An arginine on a loop of the mite allergen Tyr p 2 stands out at the edge of this target site, much of which is proline, leucine and isoleucine.

Target sequence: MYAKLIVALSFVAVAFAGNVKFEDCGHHEVVKLNISQCADGVATCVLHKGKPLALDAEMISNQDTAKISVHLSAKVEGLEIPIPGVDRDGCKYVKCPVKKGEHLHLNYALTVPKLLPNLHNVEIGAKISGDHGLLACLRLHGDLSN

Starting minibinder, 75 residues: QLEDFKVEEYKDGDYLYVIYTSPDYDITIFYVKEKDEDGKEKERIILLIVYDKKKKKYRIYRVDEDGNLILILEI

Modelled complex:
Amino acid sequence: MYAKLIVALSFVAVAFAGNVKFEDCGHHEVVKLNISQCADGVATCVLHKGKPLALDAEMISNQDTAKISVHLSAKVEGLEIPIPGVDRDGCKYVKCPVKKGEHLHLNYALTVPKLLPNLHNVEIGAKISGDHGLLACLRLHGDLSN
Amino acid sequence: QLEDFKVEEYKDGDYLYVIYTSPDYDITIFYVKEKDEDGKEKERIILLIVYDKKKKKYRIYRVDEDGNLILILEI
Repeated sequence: MYAKLIVALSFVAVAFAGNVKFEDCGHHEVVKLNISQCADGVATCVLHKGKPLALDAEMISNQDTAKISVHLSAKVEGLEIPIPGVDRDGCKYVKCPVKKGEHLHLNYALTVPKLLPNLHNVEIGAKISGDHGLLACLRLHGDLSN
Repeated sequence: QLEDFKVEEYKDGDYLYVIYTSPDYDITIFYVKEKDEDGKEKERIILLIVYDKKKKKYRIYRVDEDGNLILILEI
């Protein structure tokens, strides 16, 4: 049952993302995702190691929270690898505290790390947490390239 | 010159990343912060990524429960 529901959510995400396709592993907190290195509607973004990457996650907060913590990861051969060099403090990028129901743009900039080899179709996860748990969860696929 | 290993440390929640850089290798070690049975914090290595700069080859290892390195990817 849940697998069919997840597929439906992925379908909805494609229709509304406009820019980037992603799988929602949360509860629809993220309404739109834009990534500077990703063309609209592609299934897999090409990410250039050592180059800057800008992200804009438009989301609706599901909680009152004074803290926002951002975690990125890549899945390699079934193993979840945390991505280093990501500023975990989301309150540097949005005005905290945040109220439940508030619309916010989480604008992040990072350098694509070089620690992984050039891999195709790497599953990349993002989890955003607040004082009362998960604020957002999404997954997408990228190609790591030089 | 004395071989200078450049050491960079990053915290990411329950994870600690240490990057050792030399002319020949980039070595990234991932630790997870865990509590033992007594509730005390410990750090356990979970992942090792070795980049051989001369061969341009990556070796990625996971660490099993017994502390053994298990190669999961070489590319």

All structures and effects described here are computed predictions, untested in the lab. That arginine is Arg88, and the binder's strands cover two nearby target stretches, Glu77 to Pro84 and Lys114 to Pro117. Each candidate makes replacements in the parent sequence, meaning the best binder so far.

The first candidate changes Asp12 to Glu and Leu47 to Tyr. Asp12 makes a salt bridge and a backbone hydrogen bond with target Arg88, while Leu47 rests on target Ile81. The pair is expected to reduce affinity sharply. No reliable binding pose emerges, so crowding by the larger side chains is only a guess.

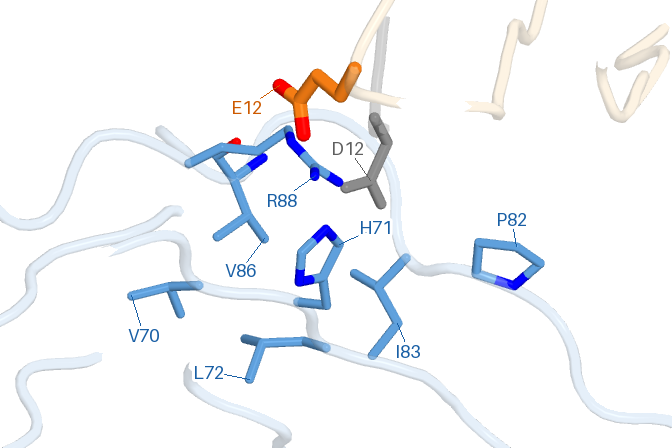
Asp12 to Glu overlaid on the parent pose near target Arg88, with the old side chain gray, the new one orange and target residues blue. Dashes in these pictures mark polar contacts in a single prediction; the text counts only contacts that most of the models share.

Next come Tyr58 to Lys and Arg62 to Gln. Tyr58 lies against target Leu116 and Pro117 and hydrogen-bonds to the Lys114 backbone; Arg62 grazes target Leu79. Predicted affinity falls steeply, with no dependable pose. A flexible lysine may substitute poorly for a flat ring against proline.

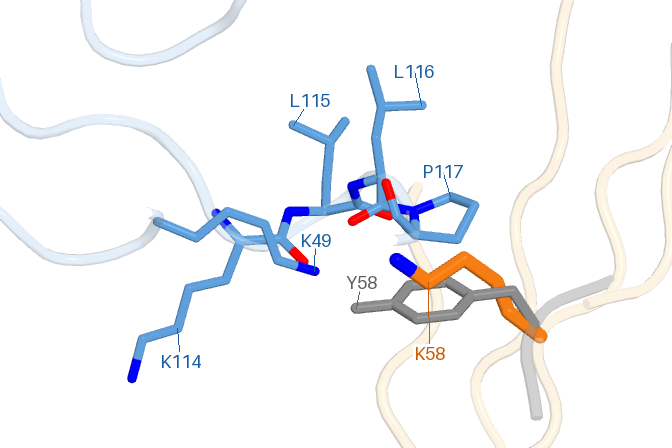
Tyr58 to Lys overlaid on the parent pose near target Lys114 and Pro117.

Tyr58 to Thr alters the same contact, alongside Ile45 to Pro at a position with no steady target partner. This is expected to reduce affinity greatly. The complex is uncertain, but threonine has less reach, and proline can disrupt a strand's hydrogen bonding.

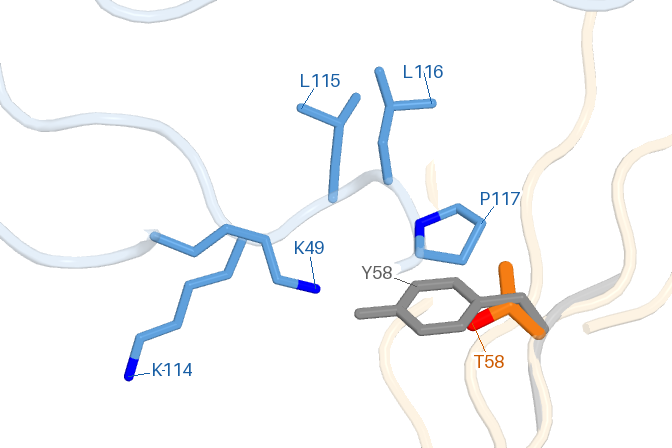
Tyr58 to Thr overlaid on the parent pose near target Leu116 and Pro117.

Another candidate combines Tyr17 to Leu with Tyr58 to Trp, replacing the rings on target Pro84 and Pro117, respectively. A large affinity loss is predicted, and the binder finds no clear placement. Keeping position 58 aromatic is apparently insufficient in this pairing.

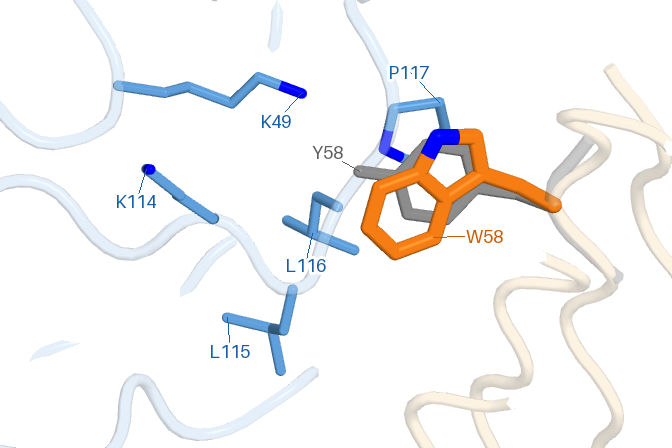
Tyr58 to Trp overlaid on the parent pose near target Lys114 and Pro117.

Ile60 to Leu and Arg62 to Phe alter a contact with target Pro117 and a glancing one with Leu79. Together they are expected to reduce affinity severely. With no trustworthy pose, the contacts cannot explain why.

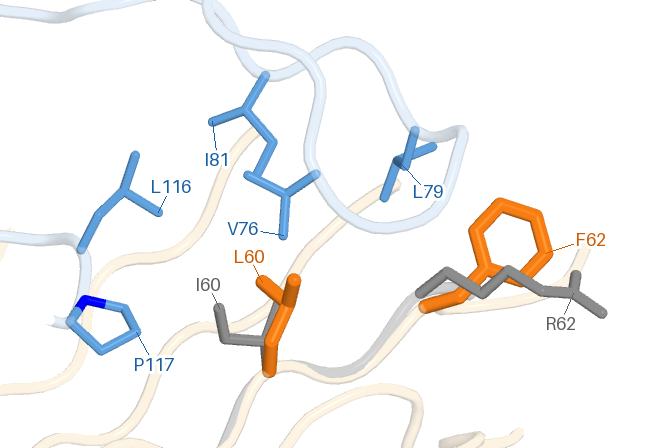
Ile60 to Leu and Arg62 to Phe overlaid on the parent pose near target Leu79 and Pro117.

Leu47 to Ile, at target Ile81, comes with Tyr58 to Val, at target Leu116 and Pro117. Expected affinity drops far below the parent's. The geometry is unresolved, though valine probably cannot cover what the ring does.

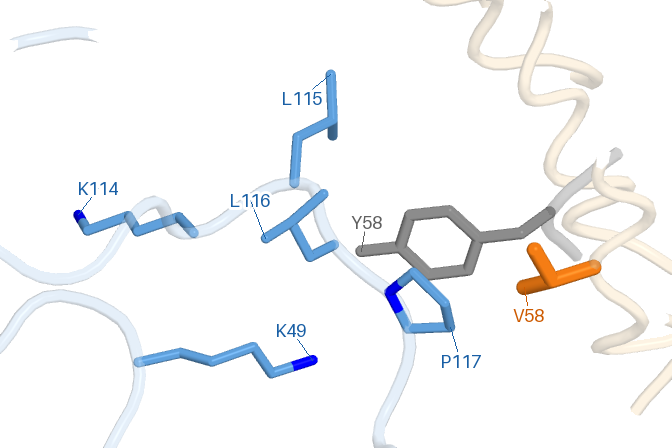
Tyr58 to Val beside target Leu116 and Pro117.

Tyr17 to Leu and Thr28 to Ala change the ring on target Pro84 and a residue that brushes target Leu115. The predicted loss is large, without a settled pose. Both replacements shrink side chains, which may leave packing gaps.

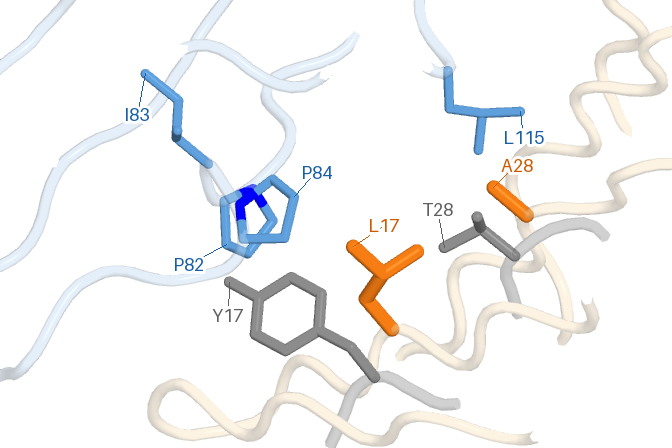
Tyr17 to Leu and Thr28 to Ala beside target Pro84 and Leu115.

Leu47 to Phe and Tyr58 to Ile revisit the contacts with target Ile81 and Pro117. They are expected to reduce affinity markedly. No convincing complex forms, suggesting that hydrophobicity cannot stand in for shape.

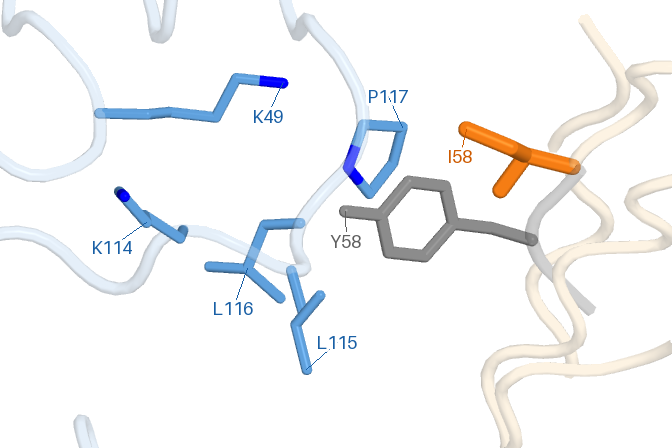
Tyr58 to Ile beside target Leu116 and Pro117.

Asp12 to Glu is now paired with Ile60 to Phe, changing partners of target Arg88 and Pro117. Modelled affinity is much lower and the pose doubtful. The phenyl ring might be too bulky, but its effect is not isolated.

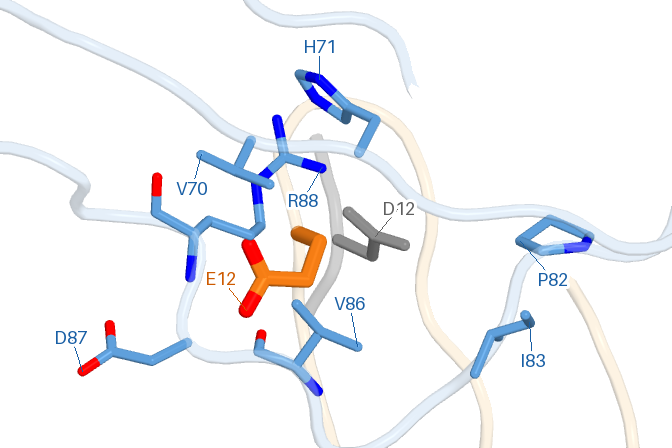
Asp12 to Glu overlaid on the parent pose near target Val86 and Arg88.

Gln1 to Ser changes a terminus with no lasting target contact, while Tyr17 to Trp enlarges the ring on target Pro84. This is expected to reduce affinity substantially. Its location makes the tryptophan the likelier cause, though no firm pose supports that.

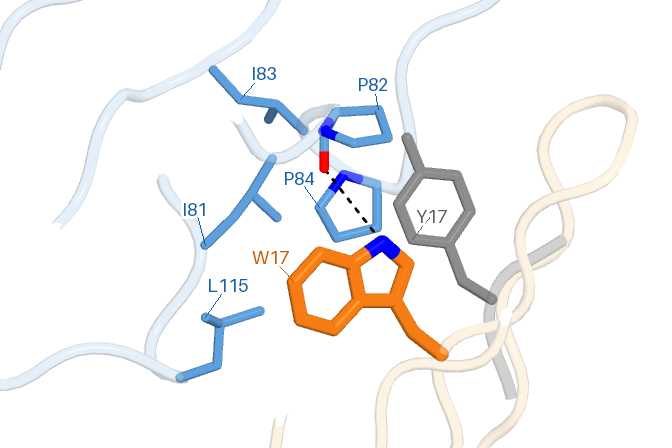
Tyr17 to Trp beside target Pro82 and Pro84.

Asp12 to Glu with Tyr17 to Ile alters the contacts with target Arg88 and Pro84. Predicted affinity declines, though less than for the preceding candidates. The placement is again uncertain, leaving the milder loss unexplained.

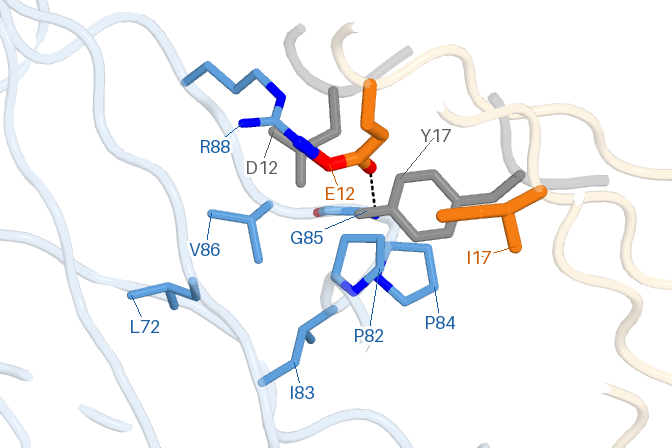
Asp12 to Glu and Tyr17 to Ile beside target Pro84 and Arg88.

Phe30 to Leu replaces a ring touching target Pro82 and Leu115, and Tyr58 to Val replaces the one on target Leu116 and Pro117. A steep fall in affinity is expected, with no reliable pose. Losing Tyr58 is a plausible cause, given the earlier candidates.

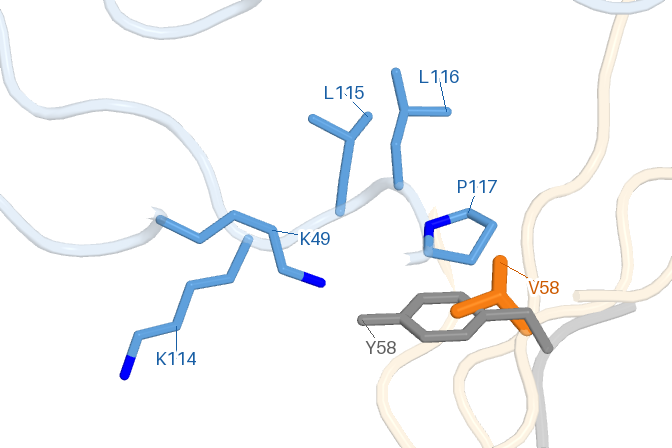
Tyr58 to Val overlaid on the parent pose near target Leu116 and Pro117.

Tyr10 to Thr accompanies Ile75 to Trp. Tyr10 has no consistent partner, whereas Ile75 leans on target Pro117. The combination is expected to reduce affinity heavily. Tryptophan may be too large there, but the complex is too uncertain to tell.

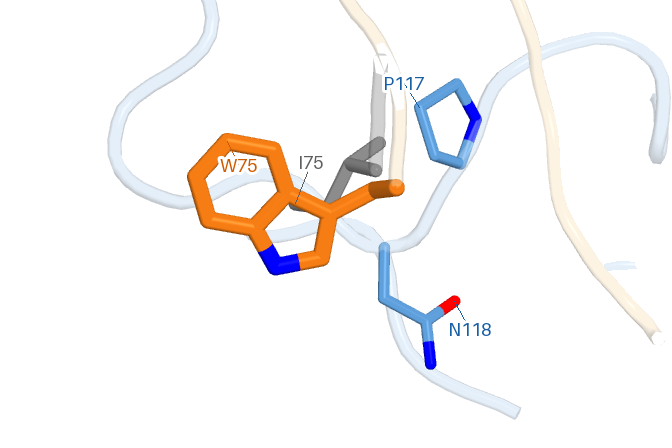
Ile75 to Trp overlaid on the parent pose near target Pro117 and Asn118.

Phe30 to Leu, at target Pro82 and Leu115, is next paired with Lys56 to Asp, where there is no steady contact. This candidate is expected to enhance affinity greatly and becomes the parent sequence.

Leu30 now sits against target Ile81 and Pro82. Binder Tyr17 gains a hydrogen bond to the target's Pro82 backbone, and Tyr10 reaches target Pro84. In exchange, the binder loses Asp12's backbone hydrogen bond and the contacts of Ile49 and Ile72 with target Leu115 and Leu79. The smaller leucine may let the sheet settle more snugly, while Asp56 could suit the site's lysines from a distance. Neither can be credited alone.

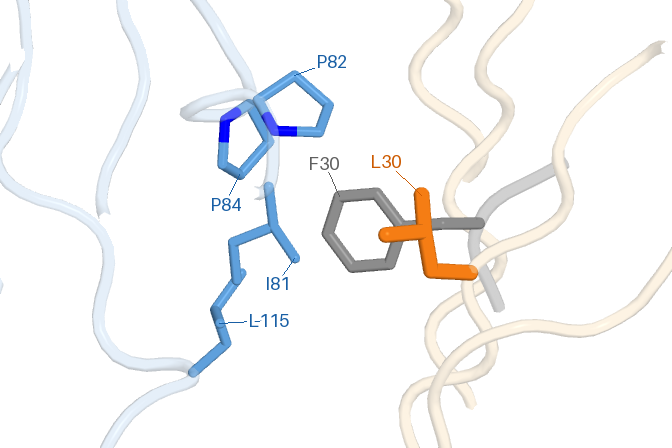
Phe30 to Leu beside target Ile81, Pro82 and Leu115.

On this parent, Leu30 to Tyr and Leu73 to His change the residue on target Ile81 and Pro82 and one on target Glu77. They are expected to reduce affinity strongly. Tyr30 keeps both partners and hydrogen-bonds to the Pro82 backbone, but Tyr17 loses that bond, Tyr10 leaves target Pro84, and His73 only skims Glu77. New contacts with target Glu80, Arg88 and Leu115 do not compensate. A ring at position 30 may displace its neighbours.

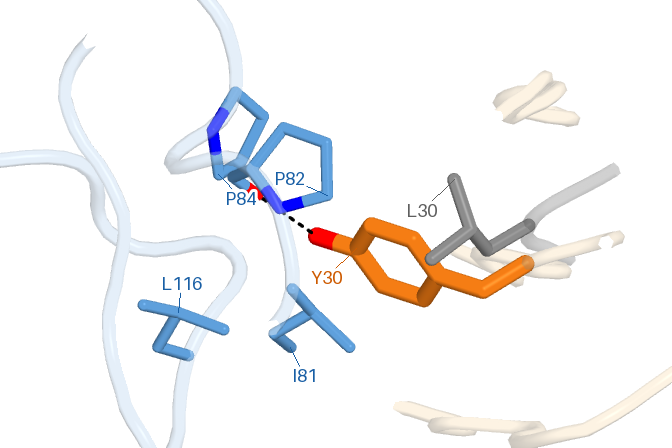
Leu30 to Tyr beside target Ile81, Pro82 and Pro84.

Tyr10 to Leu and Tyr15 to Val replace rings on target Pro84 and Pro82, respectively. Predicted affinity is far lower, with no secure pose. These prolines may prefer broad aromatic faces at those positions.

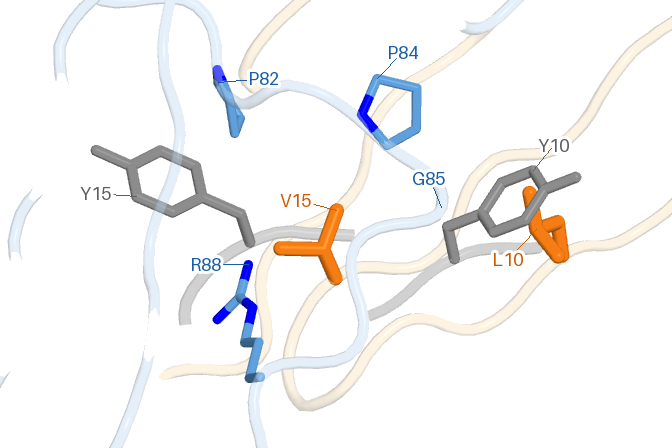
Tyr10 to Leu and Tyr15 to Val beside target Pro82 and Pro84.

Tyr15 to His, over target Pro82, comes with Tyr58 to Lys. In this parent, Tyr58 hydrogen-bonds to target Lys49 while covering Leu116 and Pro117. The pair is expected to reduce affinity sharply. The pose is unclear, but lost packing and repulsion from Lys49 could both contribute.

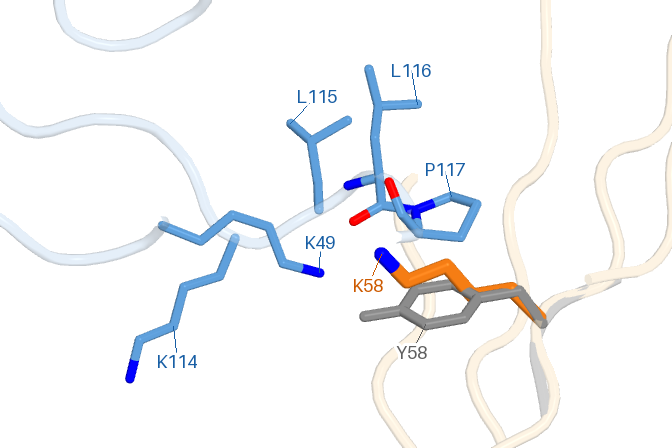
Tyr58 to Lys overlaid on the parent pose near target Lys49 and Pro117.

Asp12 to Gly and Ile72 to Ser replace the salt-bridge partner of target Arg88 and a hydrophobic residue now against target Glu77. This is expected to enhance affinity, and both are carried forward. Gly12 hardly reaches Arg88, but binder Asp14 takes over the salt bridge and Tyr15 lies against the arginine. Ser72 hydrogen-bonds to Glu77, and Thr28 meets target Leu115. A hydroxyl probably suits the carboxylate better, and glycine may make room around Arg88, though their contributions cannot be separated.

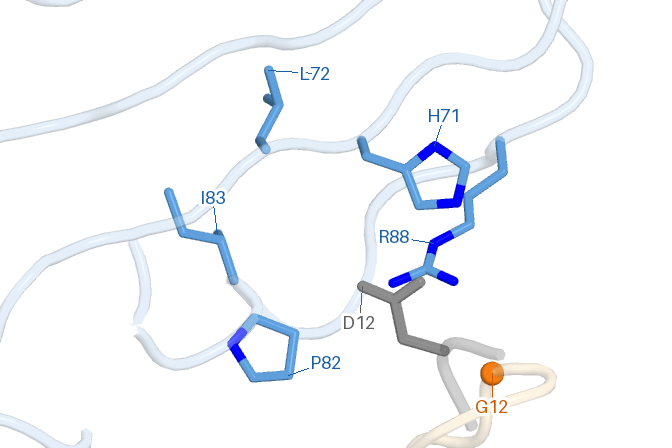
Asp12 to Gly beside target Pro82 and Arg88.

Lys11 to Pro, at a position without a stable contact, joins Tyr58 to Thr, at target Lys49, Leu116 and Pro117. Expected affinity drops greatly. Thr58 retains only Pro117. Pro11 makes no steady contact, yet binder Asp14 and Tyr15 release target Arg88, and Tyr10 loses target Gly85. Threonine seems too short, and proline may distort the first strand.

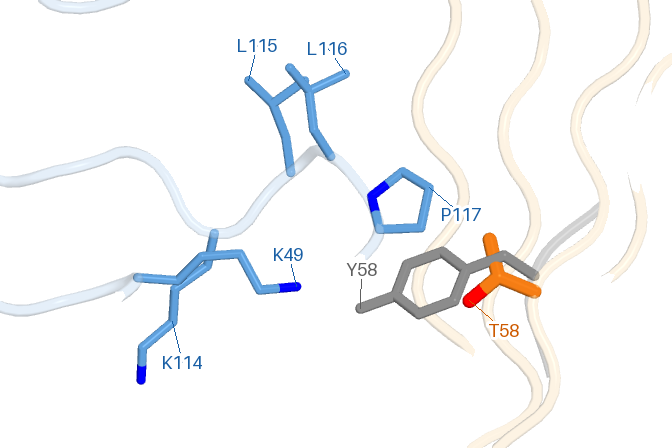
Tyr58 to Thr beside target Lys49, Leu116 and Pro117.

The best design overall carries Asp12 to Gly, Phe30 to Leu, Lys56 to Asp and Ile72 to Ser. Its interface is modelled confidently, with predicted affinity far above the starting design's.

Final sequence: QLEDFKVEEYKGGDYLYVIYTSPDYDITILYVKEKDEDGKEKERIILLIVYDKKKDKYRIYRVDEDGNLILSLEI

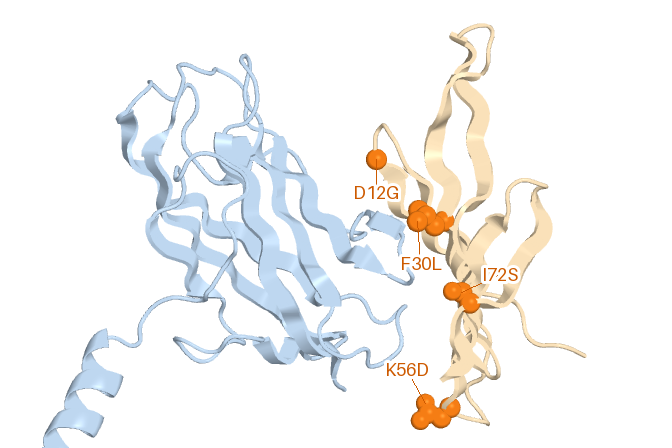
The final complex, with the target pale blue, the binder pale orange and side chains that differ from the start as orange spheres.

The predictions favor binder tyrosines against the target's prolines: Tyr10, Tyr15 and Tyr17 over Pro82 and Pro84, and Tyr58 over Pro117 with a hydrogen bond to Lys49. They favor medium aliphatic side chains alongside, with Leu30 and Leu47 on target Ile81, and Ile60 and Ile75 on target Pro117. The charged edges take polar partners: Asp14 for target Arg88, with glycine at binder position 12, and Ser72 and Arg62 for target Glu77, backed by binder Leu73.

They disfavor replacing Tyr58 or Tyr17, placing rings at binder positions 30, 47, 60 or 75, and putting proline in the strands. Because every candidate carries two replacements, each of these single-position preferences remains an inference.